# A nanobody against the RGS domain of mouse regulator of G-protein signaling 18

Target sequence: SFDKLLSHRDGVDAFTRFLKTEFSEENIEFWVACEDFKKCKEPQQIILKAKAIYEKFIQNDAPKEVNIDFHTKEVIAKSIAQPTLHSFDTAQSRVYQLMEHDSYKRFLKSETYLHLI

Starting nanobody, numbered sequentially along the chain: ELQLVESGGGLVQAGGSLTVSCAASGRTISNSRAAWSRQAPGKERELVAGIKKNNRIKYADTVKGRFTISRDNAKNTLYLQMNSLKPEDTAMYYCAAAAFDPEYGYFYKWYWGQGTQVTVSG

Folding the sequences together gives this model.
């Protein structure tokens, strides 16, 4: 399953390599960054990391801008001054669903996947 | 539904030039992320060039300086100009573009063309 693939470092690495061939690796990079972000304990660290994720993946013309809807990005933009550990949950879920319904299906047929198993 | 049709492939001698085209229909790709990928026999598909909606461009190191990606918004067409071609560039070349999936509403899906063959003889 997609969830099981992402629970292993080798699985994430293989899927990342596959997404690079589809010019869409920011999707998995964002998902991983959000997983790491949710491990933050310190309020100042939460603020700093949320801002970094926003600037890298979410804001318009970000260097690794993810392909999600405008409304989801707007909600994040309005919350970034006082973020919580949940600030990216909706975006993370949508990027997960995008990967699961599209890229993952092609990945399962790829040489990269066949060499992993 | 977005459909992508590549054309312009063919046989060319090493050192030569060729332009391949990708005509999009059903939807506009003018504000979409788009890319050219290629797959040689016995090899995995690799990204050749990509262009983002903000017109940021990425090239594979193996083609940088020789290939140019562009798009014509009026013709809804993506191009790849290939110069200084080498036998190693021989591959099936695929066009891809991201478009909003109307069924799911929340994310962009990659659509792929059928490919056009480029063969470089040395």
């Amino acid at each position: 399953s997609f969830d099981k693939l992402l629970s292993h470092r080798d699985g994430v690495d293989a899927f990342t390599r596959f997404l690079k061939t589809e010019f869409s690796e920011e999707n998995i990079e964002f998902w991983v960054a959000c997983e790491d972000f949710k491990k933050c304990k310190e309020p100042q660290q939460i603020i700093l990391k949320a801002k970094a994720i926003y600037e890298k993946f979410i804001q318009n013309d970000a260097p690794k801008e993810v392909n999600i809807d405008f409304h989801t990005k707007e909600v994040i933009a309005k919350s970034i001054a006082q973020p919580t550990l949940h600030s990216f949950d909706t975006a993370q879920s949508r990027v997960y669903q995008l990967m699961e319904h599209d890229s993952y299906k092609r990945f399962l047929k790829s040489e990269t996947y066949l060499h992993l198993i | 539904e977005l459909q992508l049709v590549e054309s312009g492939g063919g046989l060319v001698q090493a050192g030569g030039s060729l332009t391949v085209s990708c005509a999009a229909s059903g939807r506009t790709i003018s504000n979409s992320r788009a890319a050219w990928s290629r797959q040689a026999p016995g090899k995995e598909r690799e990204l050749v060039a990509g262009i983002k909606k903000n017109n940021r461009i990425k090239y594979a190191d193996t083609v940088k300086g020789r290939f140019t990606i562009s798009r014509d918004n009026a013709k809804n067409t993506l191009y790849l100009q290939m110069n200084s071609l080498k036998p190693e560039d021989t591959a099936m070349y695929y066009c891809a573009a991201a478009a909003f999936d109307p069924e799911y509403g929340y994310f962009y899906k990659w659509y792929w063309g059928q490919g056009t063959q480029v063969t470089v003889s040395g």

All structures and binding outcomes here are computational predictions, and none comes from an experiment.

## CDR1, CDR2 and CDR3 around target Phe23

The first design, R33S in CDR1, ranks about level with the starting nanobody. Arg33 packs against target Phe23, forms a salt bridge with Glu26 and hydrogen bonds to the backbone of Phe23 and Glu65. Serine does none of this, but binder Lys52 picks up the Phe23 backbone, which may compensate. The start remains the current lead.

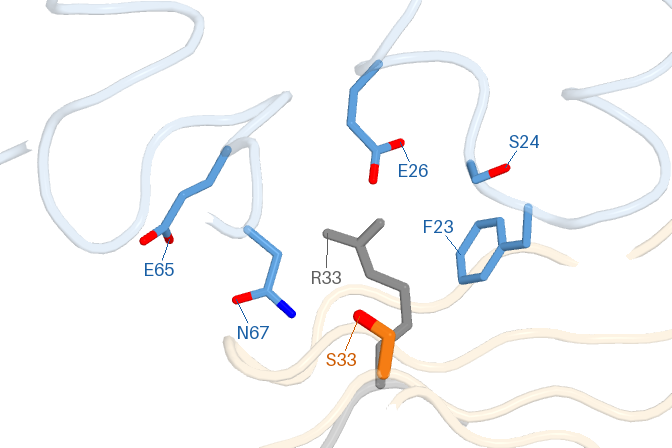
R33S beside target Phe23, Glu26 and Glu65, with the old side chain gray, the new one orange and target residues blue. These views use one predicted model apiece and draw its polar contacts as dashes; the description keeps to bonds found in a majority of the models.

R56H/W110N also leaves the ranking about where it was. In CDR2, His56 lets go of target Pro63. In CDR3, Asn110 gives up the tryptophan's packing against target Phe23 and its bond to the Glu22 backbone. New contacts elsewhere, including one from framework Ser37 to target Thr21, may offset the losses.

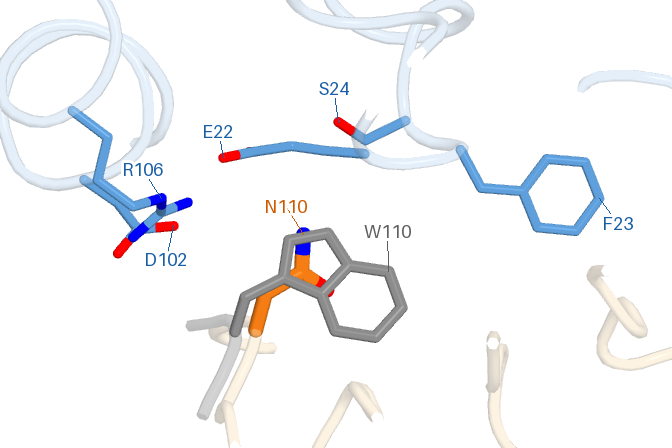
W110N beside target Glu22, Phe23 and Asp102.

K52R/K109I is predicted to stabilize the complex and becomes the current lead. In CDR2, Arg52 still lies against target Phe23, but trades the lysine's bond to the Pro63 backbone for a salt bridge with Glu26. Its long reach and flat, charged tip suit an aromatic ring next to an acid. In CDR3, Ile109 rests against target Asp102, which lysine only grazed. This design alone cannot separate the two edits.

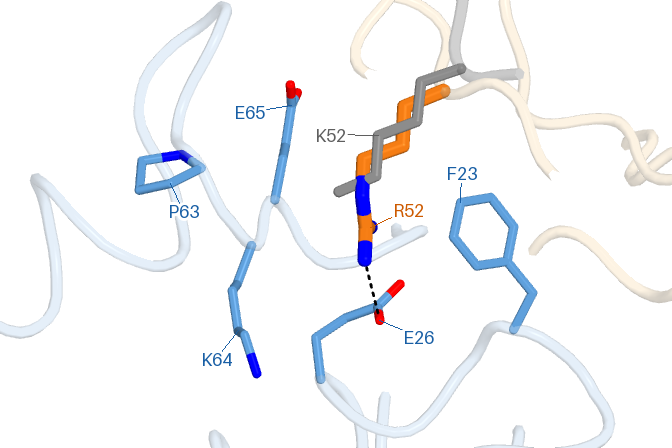
K52R among target Phe23, Glu26 and Pro63.

On this new background, R33S again makes no real difference to the ranking. Serine loses the links to target Phe23, Glu26 and Glu65, while binder Arg52 takes up the Phe23 backbone and binder Tyr108 bonds to Glu26. Its neighbours seem able to cover for Arg33.

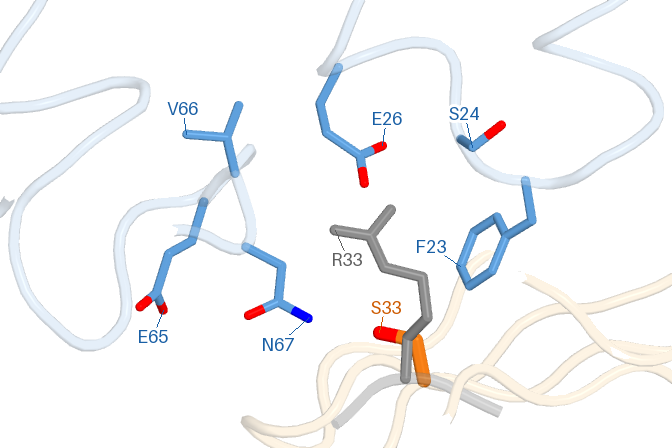
R33S near target Phe23, Glu26, Glu65 and Asn67.

R33N ranks better and is carried forward. Asparagine only brushes target Glu26, giving up the arginine's salt bridge and backbone bonds. Removing a positive charge near binder Arg52 might help, but serine does that too without benefit, so the contacts do not explain the preference.

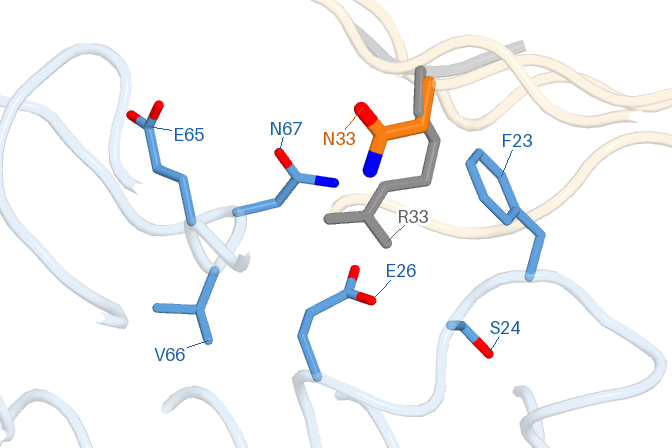
R33N near target Phe23, Glu26 and Glu65.

## CDR3 at target Asp102

With W110H, the design ranks about the same as the current lead. Histidine keeps the backbone hydrogen bond to target Asp102 and leaves Phe23 to make new bonds to Asp102 and Arg106. Exchanging aromatic packing for polar contacts appears to be an even trade.

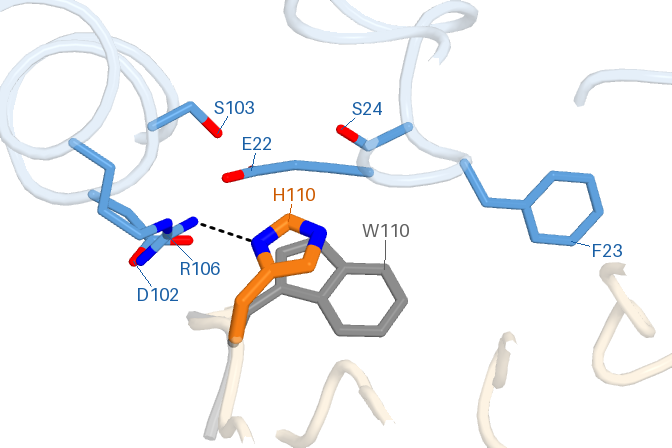
W110H among target Phe23, Asp102 and Arg106.

I109Y is predicted neither to stabilize nor to destabilize the complex. The larger ring extends the contact from target Asp102 to Leu98 and His101, but covering more of this helical surface brings no evident reward.

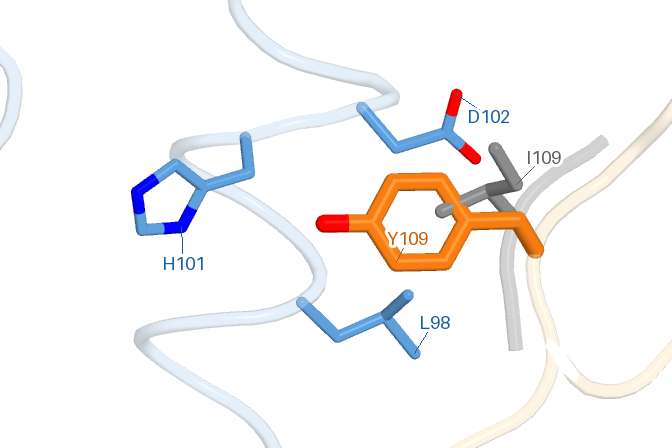
I109Y beside target Leu98, His101 and Asp102.

The reversion I109K also ranks level, so Ile109 stays. Lysine now lies against target Asp102 just as isoleucine does. This tolerance suggests that K52R supplied most of the gain from K52R/K109I.

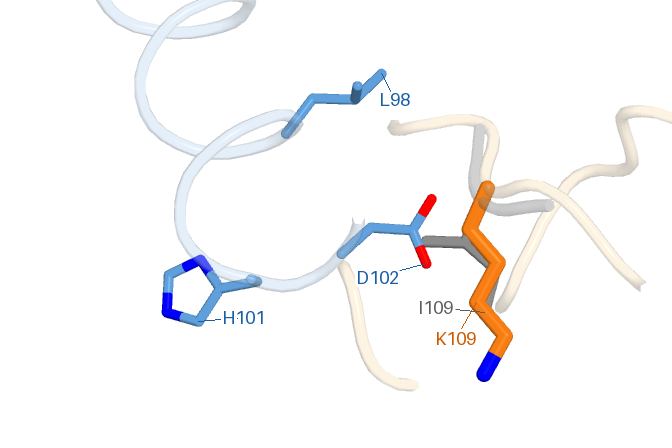
I109K beside target Leu98, His101 and Asp102.

## The CDR2 and CDR3 flanks

K58V, in CDR2, leaves the ranking essentially unchanged. Valine preserves the packing against target Phe23 but cannot replace the salt bridge to Glu25. That ion pair may be worth little, as is common when water competes for both charges.

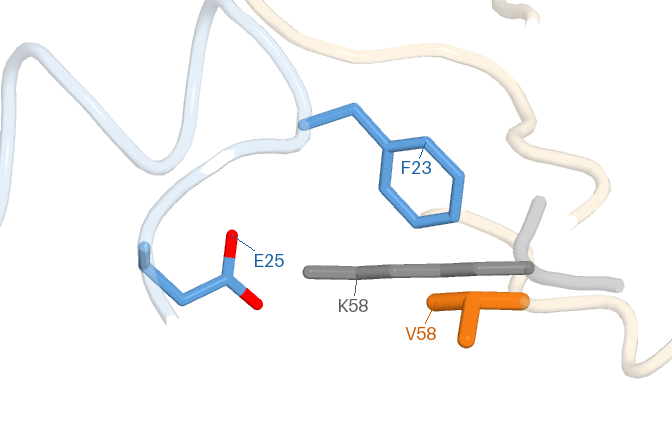
K58V next to target Phe23 and Glu25.

Y104K, in CDR3, ranks alongside the current lead. The tyrosine leans on target His101, whereas lysine finds no lasting partner, so the ring contact looks dispensable.

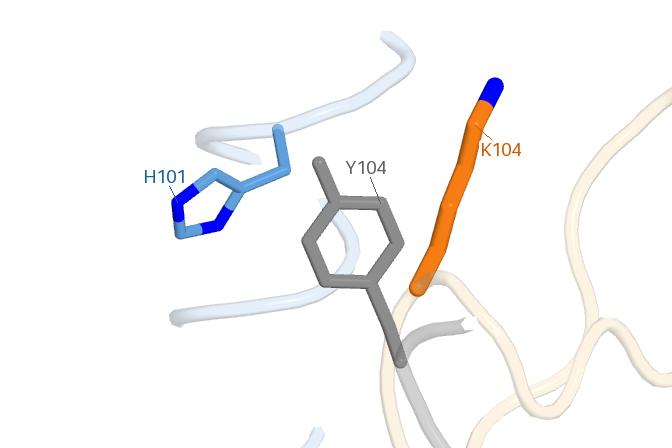
Y104K near target His101.

R56S/Y106G/F107L likewise ranks no better or worse. Ser56 releases target Asp61 and Pro63, and Gly106 releases target Asp69 and Arg94. Leu107 keeps the phenylalanine's hold on target Gln97 and Leu98 and adds Arg94, suggesting that an aliphatic side chain can serve there.

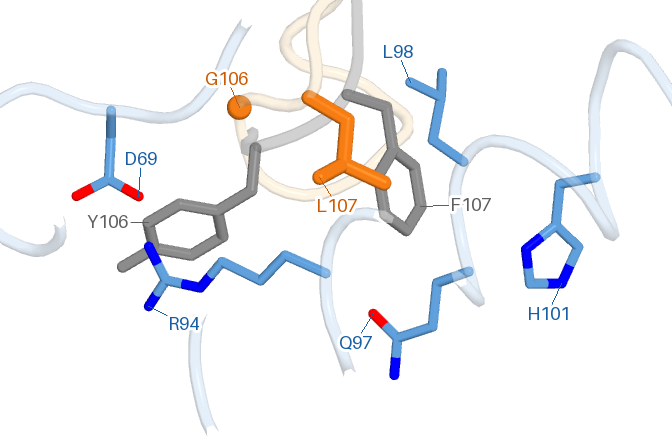
F107L and Y106G with target Asp69, Arg94, Gln97 and Leu98.

Y104T/Y108L is predicted to destabilize the complex and is dropped. Thr104 still meets target His101 and Leu108 still meets target Asn67, so the contacts offer no clear cause. Since position 104 tolerates lysine, suspicion falls on losing Tyr108, whose ring and hydroxyl may better suit a polar amide, but that edit is not isolated.

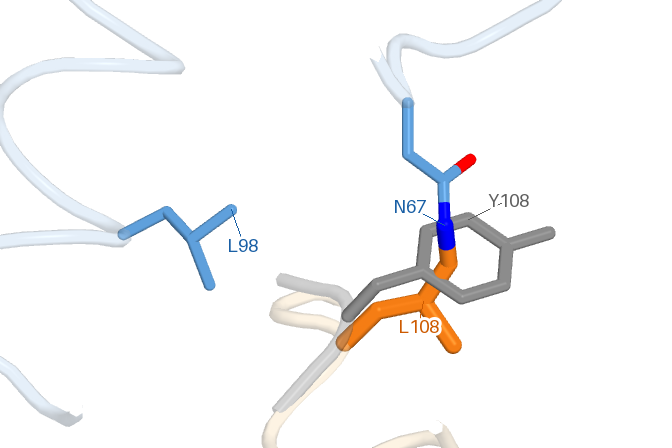
Y108L beside target Asn67 and Leu98.

## CDR2 at target Glu26 and the Asp61 to Glu65 loop

R52F ranks far worse, and Arg52 is retained. The arginine packs against target Phe23 while pairing with Glu26, and phenylalanine could at best supply the packing. The variant cannot be placed reliably on the target, so blaming the lost charge and hydrogen bonding remains an inference.

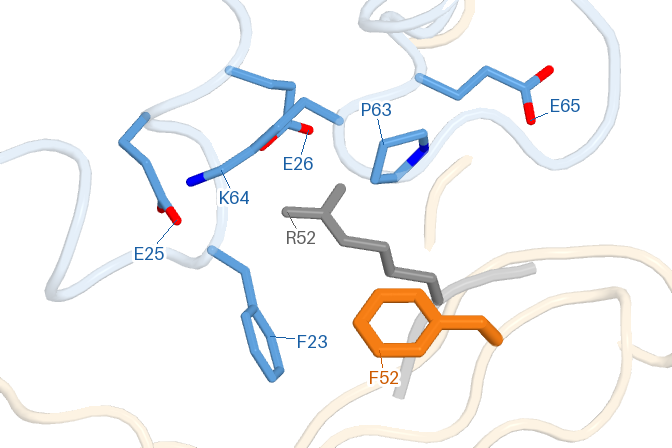
R52F with target Phe23, Glu26 and Pro63 to Glu65.

R56K is predicted to destabilize the complex and is also set aside. Lysine keeps the charge but loses the bond to the target Asp61 backbone and most of the contact with Pro63. Those losses are an incomplete explanation, because histidine and serine lose contact here without penalty, albeit alongside other edits.

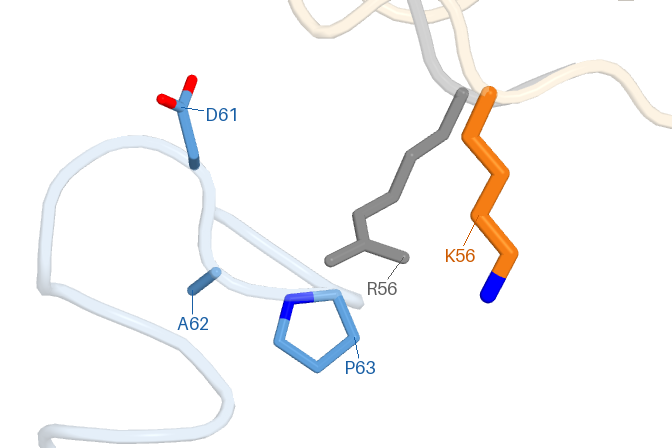
R56K beside target Asp61, Ala62 and Pro63.

## The edges near target His101, Glu25 and Glu65

Y104S ranks better and becomes the current lead. Serine gives up the packing against target His101 and makes no steady contact of its own. Framework Glu44 no longer sits close to the like charge of target Glu111, but that also happens in several neutral designs. A small polar residue may suit the CDR3 loop better than tyrosine or lysine, though the contacts do not establish this.

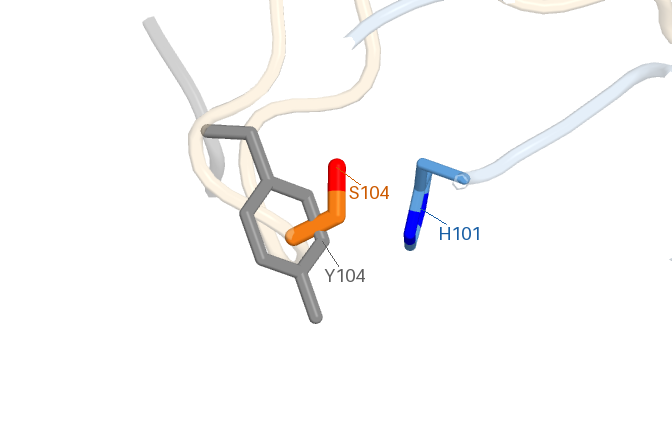
Y104S near target His101, with the old binder laid onto the new pose.

K58Y has no appreciable effect on the ranking. Like valine, tyrosine keeps the contact with target Phe23 and forfeits the Glu25 salt bridge. Nonpolar surface against the ring is what all three side chains provide.

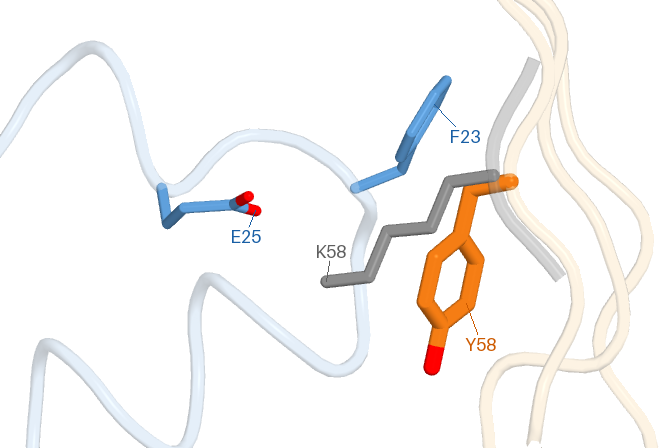
K58Y next to target Phe23 and Glu25.

K53N, in CDR2, comes out even with the current lead. Lys53 pairs with target Glu65 but also sits near the positive charge of target Lys73. Asparagine scarcely reaches Glu65, so it removes an attraction and a repulsion that plausibly cancel.

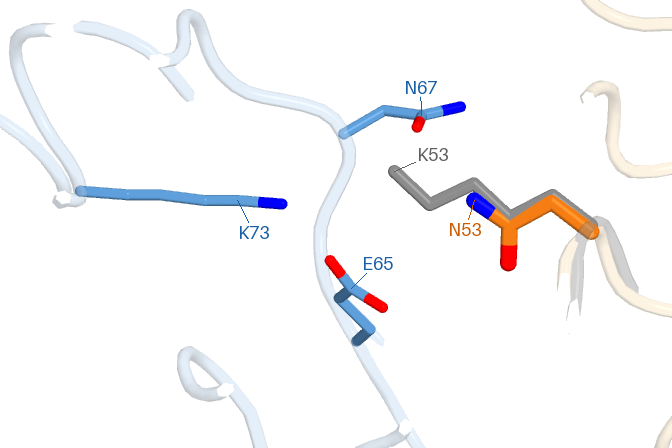
K53N near target Glu65 and Lys73.

## CDR2 and CDR3 on either side of target Phe23

R56N/Y106G/W110I ranks slightly better, and all three edits are kept. Asn56 releases target Asp61 and Pro63, whose backbones now bond to binder Asn54 and Arg52, respectively. Gly106 loses only a glancing contact with target Gln97. Ile110 packs against target Glu22 instead of Phe23 and Ser24, keeping the backbone bond to Asp102, while binder Asn33 settles against Phe23. The small gain cannot be assigned to any one edit.

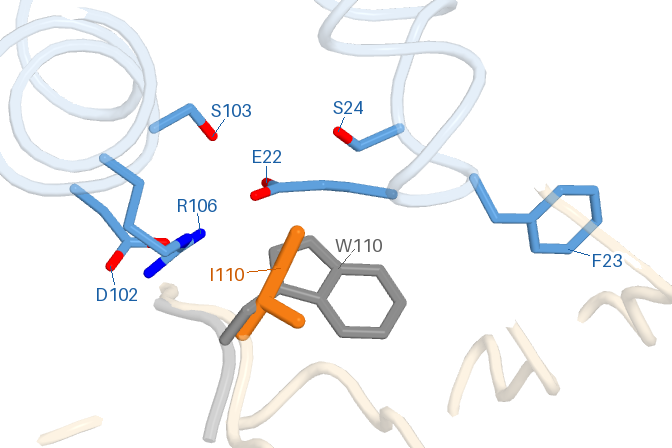
W110I among target Glu22, Phe23, Ser24 and Asp102.

G50A/R52H/Y108L is predicted to destabilize the complex severely, and yields no dependable binding pose. In the current lead, Gly50 just reaches target Phe23 and Tyr108 rests on target Asn67. Arg52 packs against target Phe23 and Lys64, pairs with Glu26 and bonds to the Pro63 and Glu65 backbone. A shorter, mostly neutral histidine is unlikely to do all that. This fits the R52F result, although the other two edits may contribute.

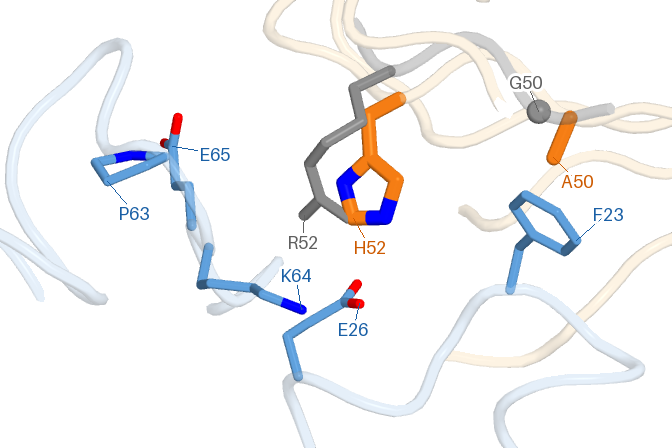
R52H and G50A with target Phe23, Glu26 and Pro63 to Glu65.

## The whole interface

The best design carries R33N/K52R/R56N/Y104S/Y106G/K109I/W110I. It ranks far better than the start, and its interface is predicted with moderate confidence.

Its sequence: ELQLVESGGGLVQAGGSLTVSCAASGRTISNSNAAWSRQAPGKERELVAGIRKNNNIKYADTVKGRFTISRDNAKNTLYLQMNSLKPEDTAMYYCAAAAFDPESGGFYIIYWGQGTQVTVSG

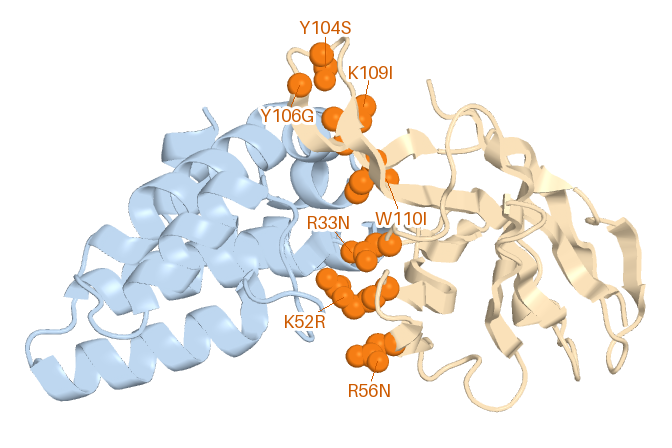
The whole final complex, with the target pale blue, the binder pale orange and side chains that differ from the start as orange spheres.

The predictions favor a binder that surrounds target Phe23 and meets the nearby acids with positive charge. Binder Asn33, Ala35, Leu47, Arg52 and Lys58 enclose the ring. Arg52 appears to matter most among the positions edited, combining that packing with a salt bridge to target Glu26 and bonds to the adjoining loop. The framework adds contacts that no edit probes, with Ser37 and Arg45 bonding to target Thr21, and Arg45 and Trp112 meeting target Glu22.

In CDR3, the favored design places hydrophobic Phe107 against target Gln97, Leu98 and His101, Tyr108 against target Asn67, and Ile109 and Ile110 beside target Asp102. Smaller polar residues are preferred at two binder positions, specifically asparagine at 33 and serine at 104. Positions 58, 109 and 110 accept varied side chains, and extra contacts at 109 or 110 bring no predicted gain by themselves. The predictions argue against replacing Arg52 with a ring, against lysine at 56 and, less certainly, against leucine at 108.